Researcher: The target is the bacterial CRISPR system Cms protein Csm2: MHCTAGAVITKRRNSMGFYYDDAGNLRDGLLDKDAEQYAISFVNDREKQLNSNQLRRFYNECKSLERRFEFSCQQSNDEQSQEIAFLKVLPLLKMLKAKVSYATNPSNKKIPQSFAKWLNSSIDEVNNEQDFRAFLLSFEAVVGFCYGNGIAKVR

The starting minibinder is: DEEEEEERIRAMLEAFGEMVELLKELKEELKEFRRRHRGESGGELRRFVQQLFREAVREMFREFREFMEEEEEEDEEDEEDEDEDEDR

Co-folded model of the target and the binder:
Amino acid sequence: MHCTAGAVITKRRNSMGFYYDDAGNLRDGLLDKDAEQYAISFVNDREKQLNSNQLRRFYNECKSLERRFEFSCQQSNDEQSQEIAFLKVLPLLKMLKAKVSYATNPSNKKIPQSFAKWLNSSIDEVNNEQDFRAFLLSFEAVVGFCYGNGIAKVR
Amino acid sequence: DEEEEEERIRAMLEAFGEMVELLKELKEELKEFRRRHRGESGGELRRFVQQLFREAVREMFREFREFMEEEEEEDEEDEEDEDEDEDR
């Protein structure tokens, strides 16, 4: 039985721990050690190796959301405007979870489960603007390490 | 064949269910937003939030349709193996 029927606990309103430490700095290892280890697991996945086209596809979607968010934030600096900008981007960011789920369809898997799991977990930890920016930085680091570790470029 | 079609339909229904849950989450966040900013513009805030939610629904459905169309194209490209790695 893999049905998880538990009540959905309110999403974390506190971003401490996953992206930021208690002092408000990016978590140690987020952009180097962890990102490198994830990238290695994606490009060397035993069942399905991540290729550069699929990586760029998902990363470019995230960059598109970043542009939407930044544009909205530049129109006003008050708290209400920043909350609205994040609320507009958040559902589209979470849509990536549905997209990766579809891309791991057993009958036509396009990406490794390791990448899908990492992306899902990373998105689940985004609860505010700061988390979203940290997520984007971590994804960018992963992209760099994927290329540094021989991601398949359509050989 | 029938198994591939069933799996595709199942994946589509799962993705649709996730969209519905995301909309519920957004609605709760918007209710909280209204509570935090309830004040001199309460009536206008309610209408604004309703409009923002409707816009999010439209965008999410459009993104889902476009994604499904892109998946059809990606299936063909993956089968061909990419040979355009642009190198100099």
């Amino acid at each position: 039985m893999h049905c998880t029927a538990g009540a959905v606990i309110t999403k974390r309103r506190n971003s401490m721990g996953f992206y930021y430490d208690d002092a408000g700095n990016l978590r140690d290892g987020l952009l180097d050690k962890d990102a490198e280890q994830y990238a290695i697991s994606f490009v060397n996945d035993r069942e399905k190796q991540l290729n550069s086209n699929q990586l760029r596809r998902f990363y470019n979607e995230c960059k598109s959301l970043e542009r939407r968010f930044e544009f909205s934030c530049q129109q006003s600096n008050d708290e209400q405007s920043q909350e609205i900008a994040f609320l507009k981007v958040l559902p589209l960011l979470k849509m990536l979870k549905a997209k990766v789920s579809y891309a791991t369809n057993p009958s036509n898997k396009k990406i490794p489960q390791s990448f899908a799991k990492w992306l899902n977990s990373s998105i689940d930890e985004v609860n505010n603007e700061q988390d979203f920016r940290a997520f984007l930085l971590s994804f960018e680091a992963v992209v760099g390490f994927c290329y540094g570790n021989g991601i398949a470029k359509v050989r | 064949d029938e198994e591939e079609e069933e799996e595709r339909i199942r994946a589509m229904l799962e993705a649709f269910g996730e969209m519905v849950e995301l909309l519920k989450e957004l609605k709760e966040e918007l209710k909280e937003f209204r509570r935090r900013h309830r004040g001199e513009s309460g009536g206008e805030l309610r209408r604004f939030v309703q409009q923002l939610f409707r816009e999010a629904v439209r965008e999410m459905f459009r993104e889902f349709r476009e994604f499904m169309e892109e998946e059809e194209e990606e299936d063909e490209e993956d089968e061909e193996d990419e040979d355009e790695d642009e190198d100099r």

All structures and binding effects here are computed, not measured.

The first round changes the binder's Phe64 to Ile, in helix 2. What happens?

Modeller: Predicted affinity falls sharply, so the starting design remains the reference, the best so far on which each round builds. Phe64 only grazes target Met95, and the variant has no reliable pose, so the contacts don't explain so large a loss.

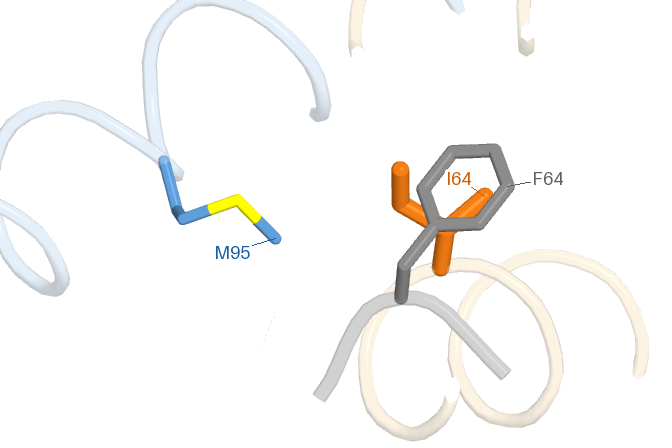
Binder Phe64 to Ile near target Met95, overlaid on the earlier pose, with the old side chain gray, the new orange and the target's residue blue. In every panel, a dashed line is a polar contact in that particular model; the discussion ignores those that don't recur across predictions.

Researcher: What about Glu63 to Phe, Glu74 to Arg, Asp75 to Glu and Glu84 to Gln, all in binder helix 2?

Modeller: The predicted effect is about neutral, and the reference stays. Phe63 rests on target Lys99 and Tyr102, giving up a salt bridge to Lys99 but removing a like charge near Glu61. The pose shifts, and salt bridges to target Lys94 and Lys110 also go. Gains and losses may cancel.

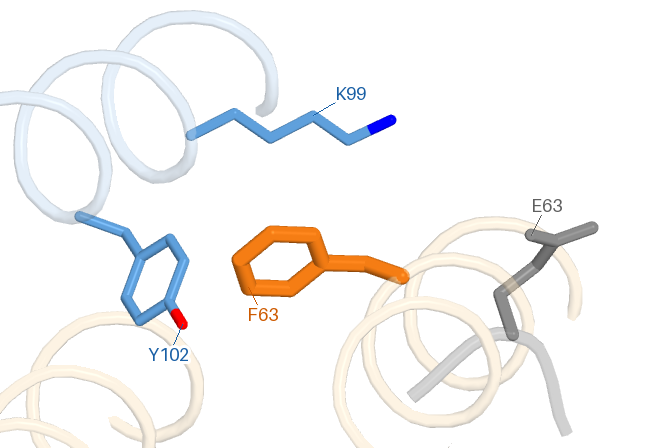
Binder Glu63 to Phe beside target Lys99 and Tyr102, in the new pose.

Researcher: And Met12 to Leu with Ala15 to Met, in binder helix 1?

Modeller: Predicted affinity rises, making this the reference. Ala15 hardly reached target Ala98, whereas Met15 lies against Met95, Ala98 and Lys99. Leu12 settles onto target Tyr102 as binder Met68 leaves it. Fuller nonpolar packing probably helps, though neither replacement can be credited alone.

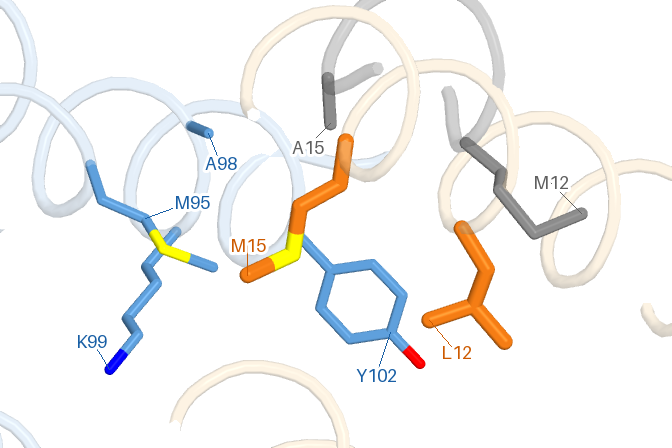
Binder Ala15 to Met and Met12 to Leu with target Met95, Ala98, Lys99 and Tyr102.

Researcher: How do Met60 to Ser and Phe67 to Leu fare in binder helix 2?

Modeller: They are predicted to be very harmful and are dropped. Met60 covered target Pro91, Leu92 and Met95, while Phe67 met target Lys99 and Tyr102. No dependable pose emerges, but the smaller side chains may leave those surfaces uncovered.

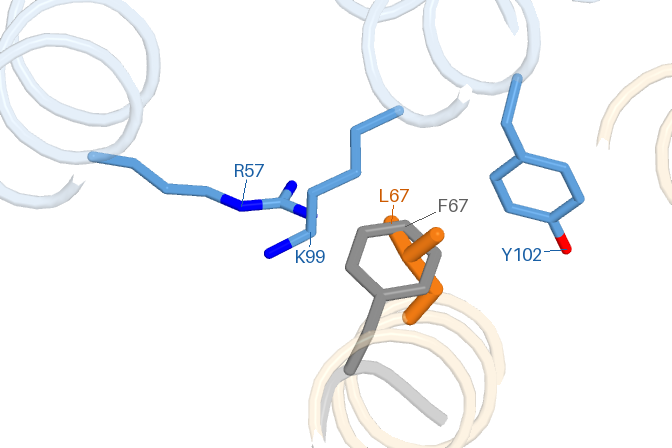
Binder Phe67 to Leu with target Arg57, Lys99 and Tyr102.

Researcher: Suppose the binder takes Leu22 to Ile, Phe33 to Tyr and His37 to Asn in helix 1, plus Phe64 to Glu?

Modeller: It is far less likely to bind, by the model, and the reference holds. In that reference, Phe64 sits against target Met95, where a carboxylate could be costly. The other positions also touch the target, and the new pose is uncertain, so the cause stays open.

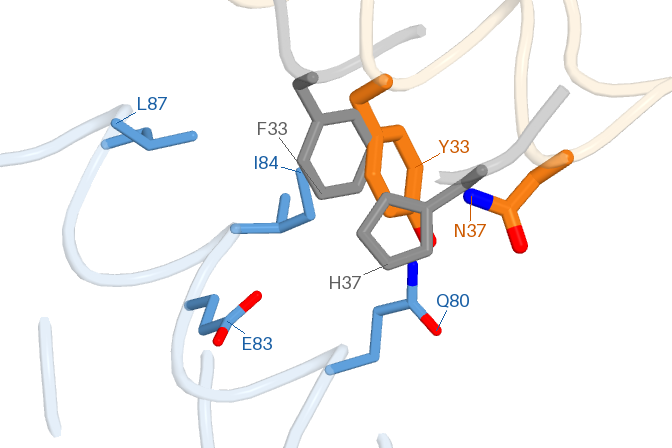
Binder Phe33 to Tyr and His37 to Asn with target Gln80, Glu83, Ile84 and Leu87.

Researcher: What does Asp78 to Glu do, far along binder helix 2?

Modeller: Predicted affinity is essentially unchanged, so it isn't kept. Neither side chain holds a lasting contact with the target, which probably makes the extra length unimportant.

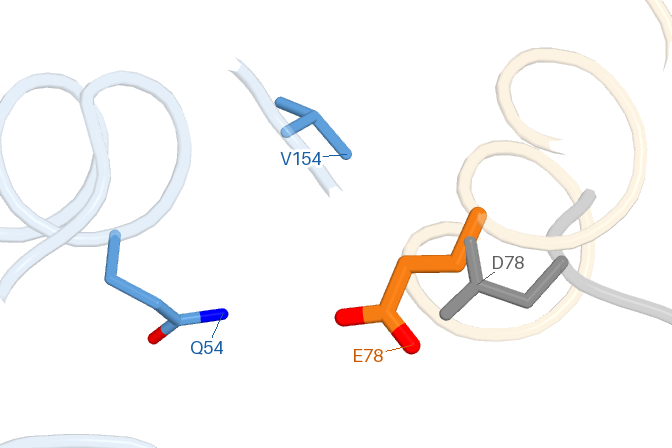
Binder Asp78 to Glu with target Gln54 and Val154, in the new pose.

Researcher: And Glu4 to Asp, at the start of binder helix 1?

Modeller: It is predicted to be harmless but no gain, leaving the reference alone. Both residues carry the same charge and only brush target Ser107.

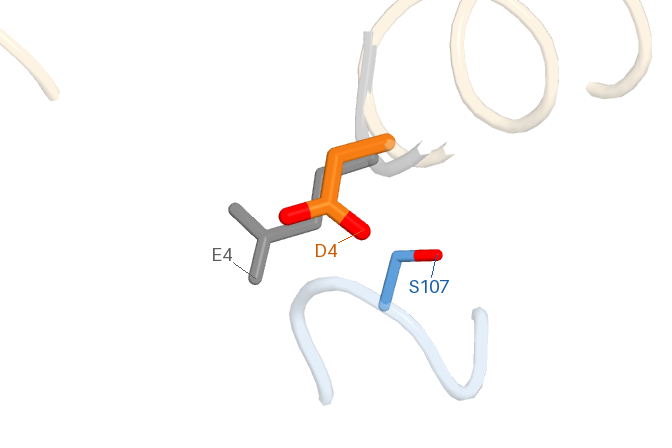
Binder Glu4 to Asp near target Ser107.

Researcher: This round combines Met19 to Asn, Leu22 to Ile, Leu26 to Thr and His37 to Asn along binder helix 1. The result?

Modeller: The predicted effect is positive, and all four enter the reference. Ile22 adds target Pro91 to its packing on Lys94 and Met95, and Asn37 hydrogen-bonds to target Gln80 where histidine merely leaned. Asn19 and Thr26 keep their target partners, Met95 and Pro91, and binder Glu29 gains a salt bridge to target Lys94. Any of these could contribute. Since Ile22 and Asn37 are tolerated here, their earlier combination probably suffered from Tyr33 or Glu64.

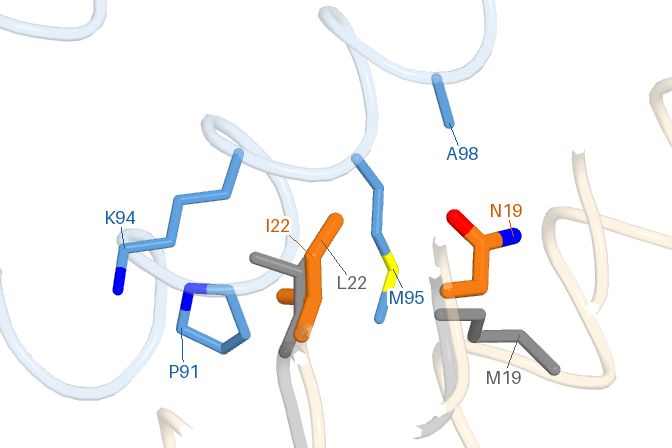
Binder Leu22 to Ile and Met19 to Asn with target Pro91, Lys94, Met95 and Ala98.

Researcher: What follows from Glu7 to Arg and Phe33 to Val, in the same helix?

Modeller: Predicted affinity falls steeply, and neither is kept. Glu7 hydrogen-bonded to target Ser107, and Phe33 spanned target Glu83, Ile84 and Leu87. Valine may be too short, or the charge reversal may hurt; there is no trustworthy pose to consult.

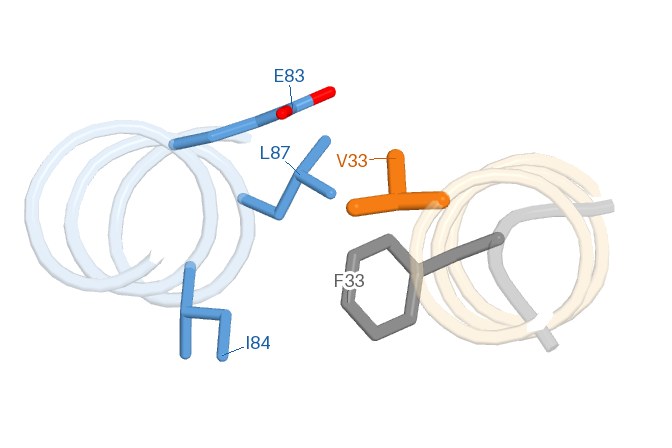
Binder Phe33 to Val with target Glu83, Ile84 and Leu87.

Researcher: How about Met15 to Tyr, Glu25 to Asp, Phe67 to Met and Asp78 to Asn, across both binder helices?

Modeller: The predicted effect is strongly negative, so the reference stands. The variant can't be placed reliably. Tyrosine may crowd target Ala98 and Lys99 where Met15 fitted, the shorter Asp25 may miss the salt bridge to target Lys94, and Met67 lacks the ring that met target Tyr102.

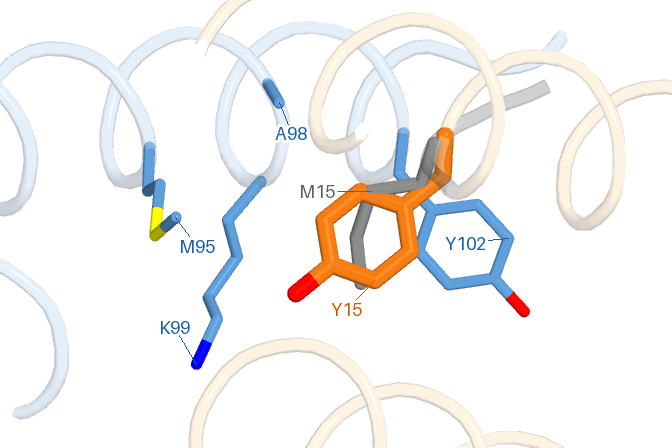
Binder Met15 to Tyr with target Met95, Ala98, Lys99 and Tyr102.

Researcher: And Met60 to Glu, Phe67 to Leu, Glu71 to Gly and Asp78 to Gln, in binder helix 2?

Modeller: The model makes binding much less likely, and the set is discarded. No clear pose results. Glycine cannot make Glu71's salt bridges to target Arg57 and Lys110, and tends to loosen helices. Charge where Met60 touched target Met95, or losing the Phe67 ring, could also hurt.

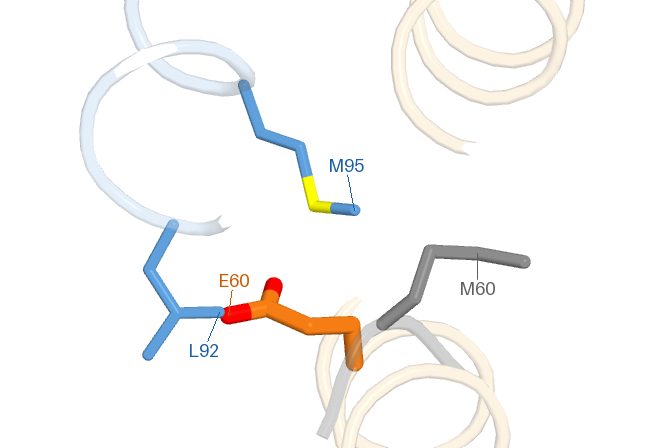
Binder Met60 to Glu with target Leu92 and Met95, overlaid on the earlier pose.

Researcher: What about Glu18 to Met, in binder helix 1?

Modeller: This replacement is predicted to be helpful and joins the reference. Glu18 touched target Ala98 and hydrogen-bonded to Ser101; Met18 lies across target Lys97, Ala98 and Ser101. A flexible nonpolar chain apparently suits this spot better than a charge, perhaps by covering the lysine's hydrocarbon stem.

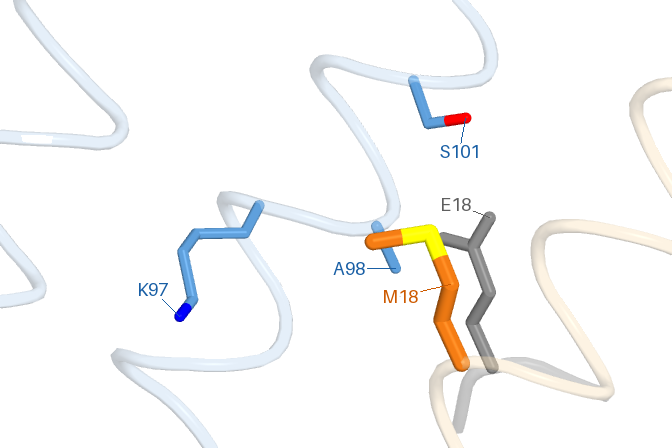
Binder Glu18 to Met with target Lys97, Ala98 and Ser101.

Researcher: How does the binder respond to Glu7 to Met, Met15 to Ser, Ile22 to Lys and Glu71 to Asp?

Modeller: Predicted affinity falls a long way, and none carries forward. Without a credible pose, the reasons are tentative. Ser15 likely loses packing on target Ala98, Lys99 and Tyr102, Lys22 brings a like charge toward target Lys94, and Asp71 may fall short of target Arg57 and Lys110.

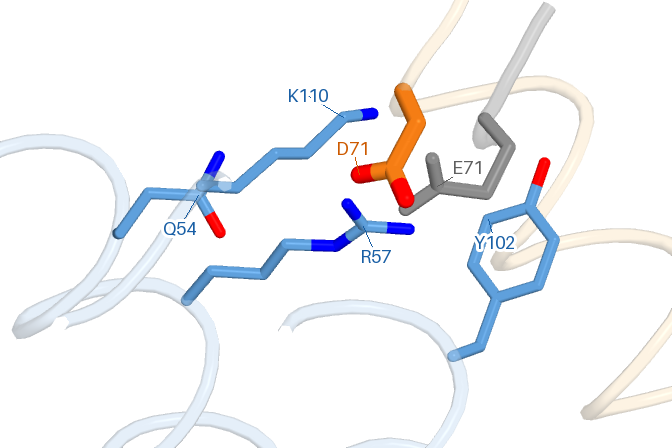
Binder Glu71 to Asp with target Gln54, Arg57, Tyr102 and Lys110, overlaid on the earlier pose.

Researcher: And binder Phe33 to Tyr in helix 1, with Glu76 to Leu in helix 2?

Modeller: The pair has a large negative predicted effect and is set aside. Tyr33 keeps target Glu83, Ile84 and Leu87 but loses Gln80, and the pose shifts, with binder Phe48 leaving target Ile84. Position 76 has no stable target contact either way, so the added hydroxyl is the likelier cause, though it isn't tested alone.

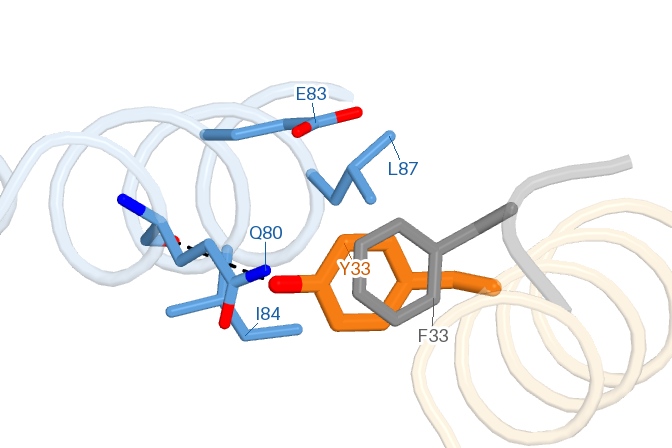
Binder Phe33 to Tyr with target Gln80, Glu83, Ile84 and Leu87.

Researcher: What comes of binder Leu12 to Phe in helix 1, with Glu63 to His in helix 2?

Modeller: Together they are predicted to be very harmful, so the reference stays. Phe12 only skims target Tyr102, where leucine fitted closely, and His63 loses the salt bridges to target Arg68 and Lys99. The binder shifts, and its Glu70 and Glu71 lose their bridges to target Arg57. Poorer fit and lost charge pairing may both matter.

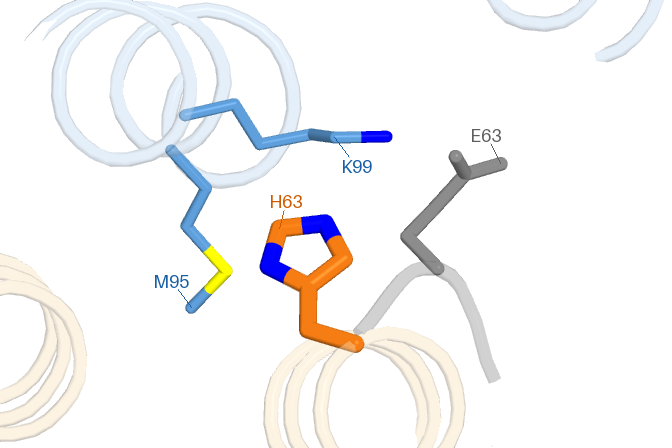
Binder Glu63 to His with target Met95 and Lys99, in the new pose.

Researcher: Which design is best overall?

Modeller: The one carrying Leu12, Met15, Met18, Asn19, Ile22, Thr26 and Asn37, with a confidently modelled interface and predicted binding far better than the start's: DEEEEEERIRALLEMFGMNVEILKETKEELKEFRRRNRGESGGELRRFVQQLFREAVREMFREFREFMEEEEEEDEEDEEDEDEDEDR

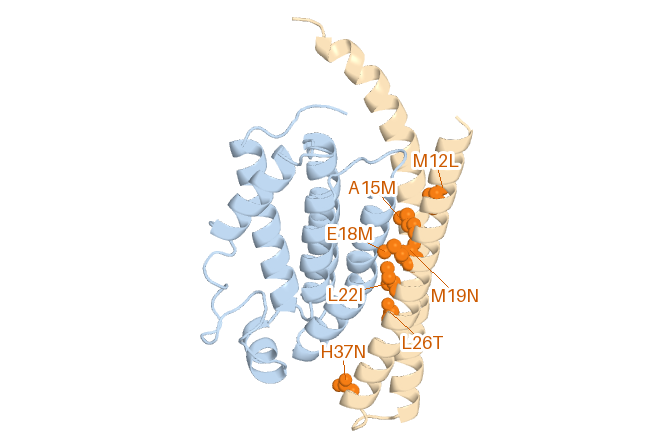
The final complex, with the target pale blue, the binder pale orange and side chains that differ from the start as orange spheres.

Researcher: So what does this target want from a binder?

Modeller: The predictions favor nonpolar packing along the target helix from Pro91 to Tyr102, supplied by binder Leu12, Met15, Met18, Ile22, Met60 and Phe67. Of the gains, only Met18's is isolated. They also favor keeping binder Phe64, and Phe33 against target Ile84 and Leu87.

Around that core, they favor acidic binder residues facing target bases: Glu25 and Glu29 for Lys94, Glu63 for Arg68 and Lys99, and Glu71 for Arg57 and Lys110. Polar residues are accepted at binder positions 19, 26 and 37, while conservative swaps at 4 and 78 do little.

They disfavor shrinking or charging the core, enlarging binder positions 12 and 15 to aromatics, replacing those phenylalanines, and shortening Glu71, although most of these warnings come from combined replacements.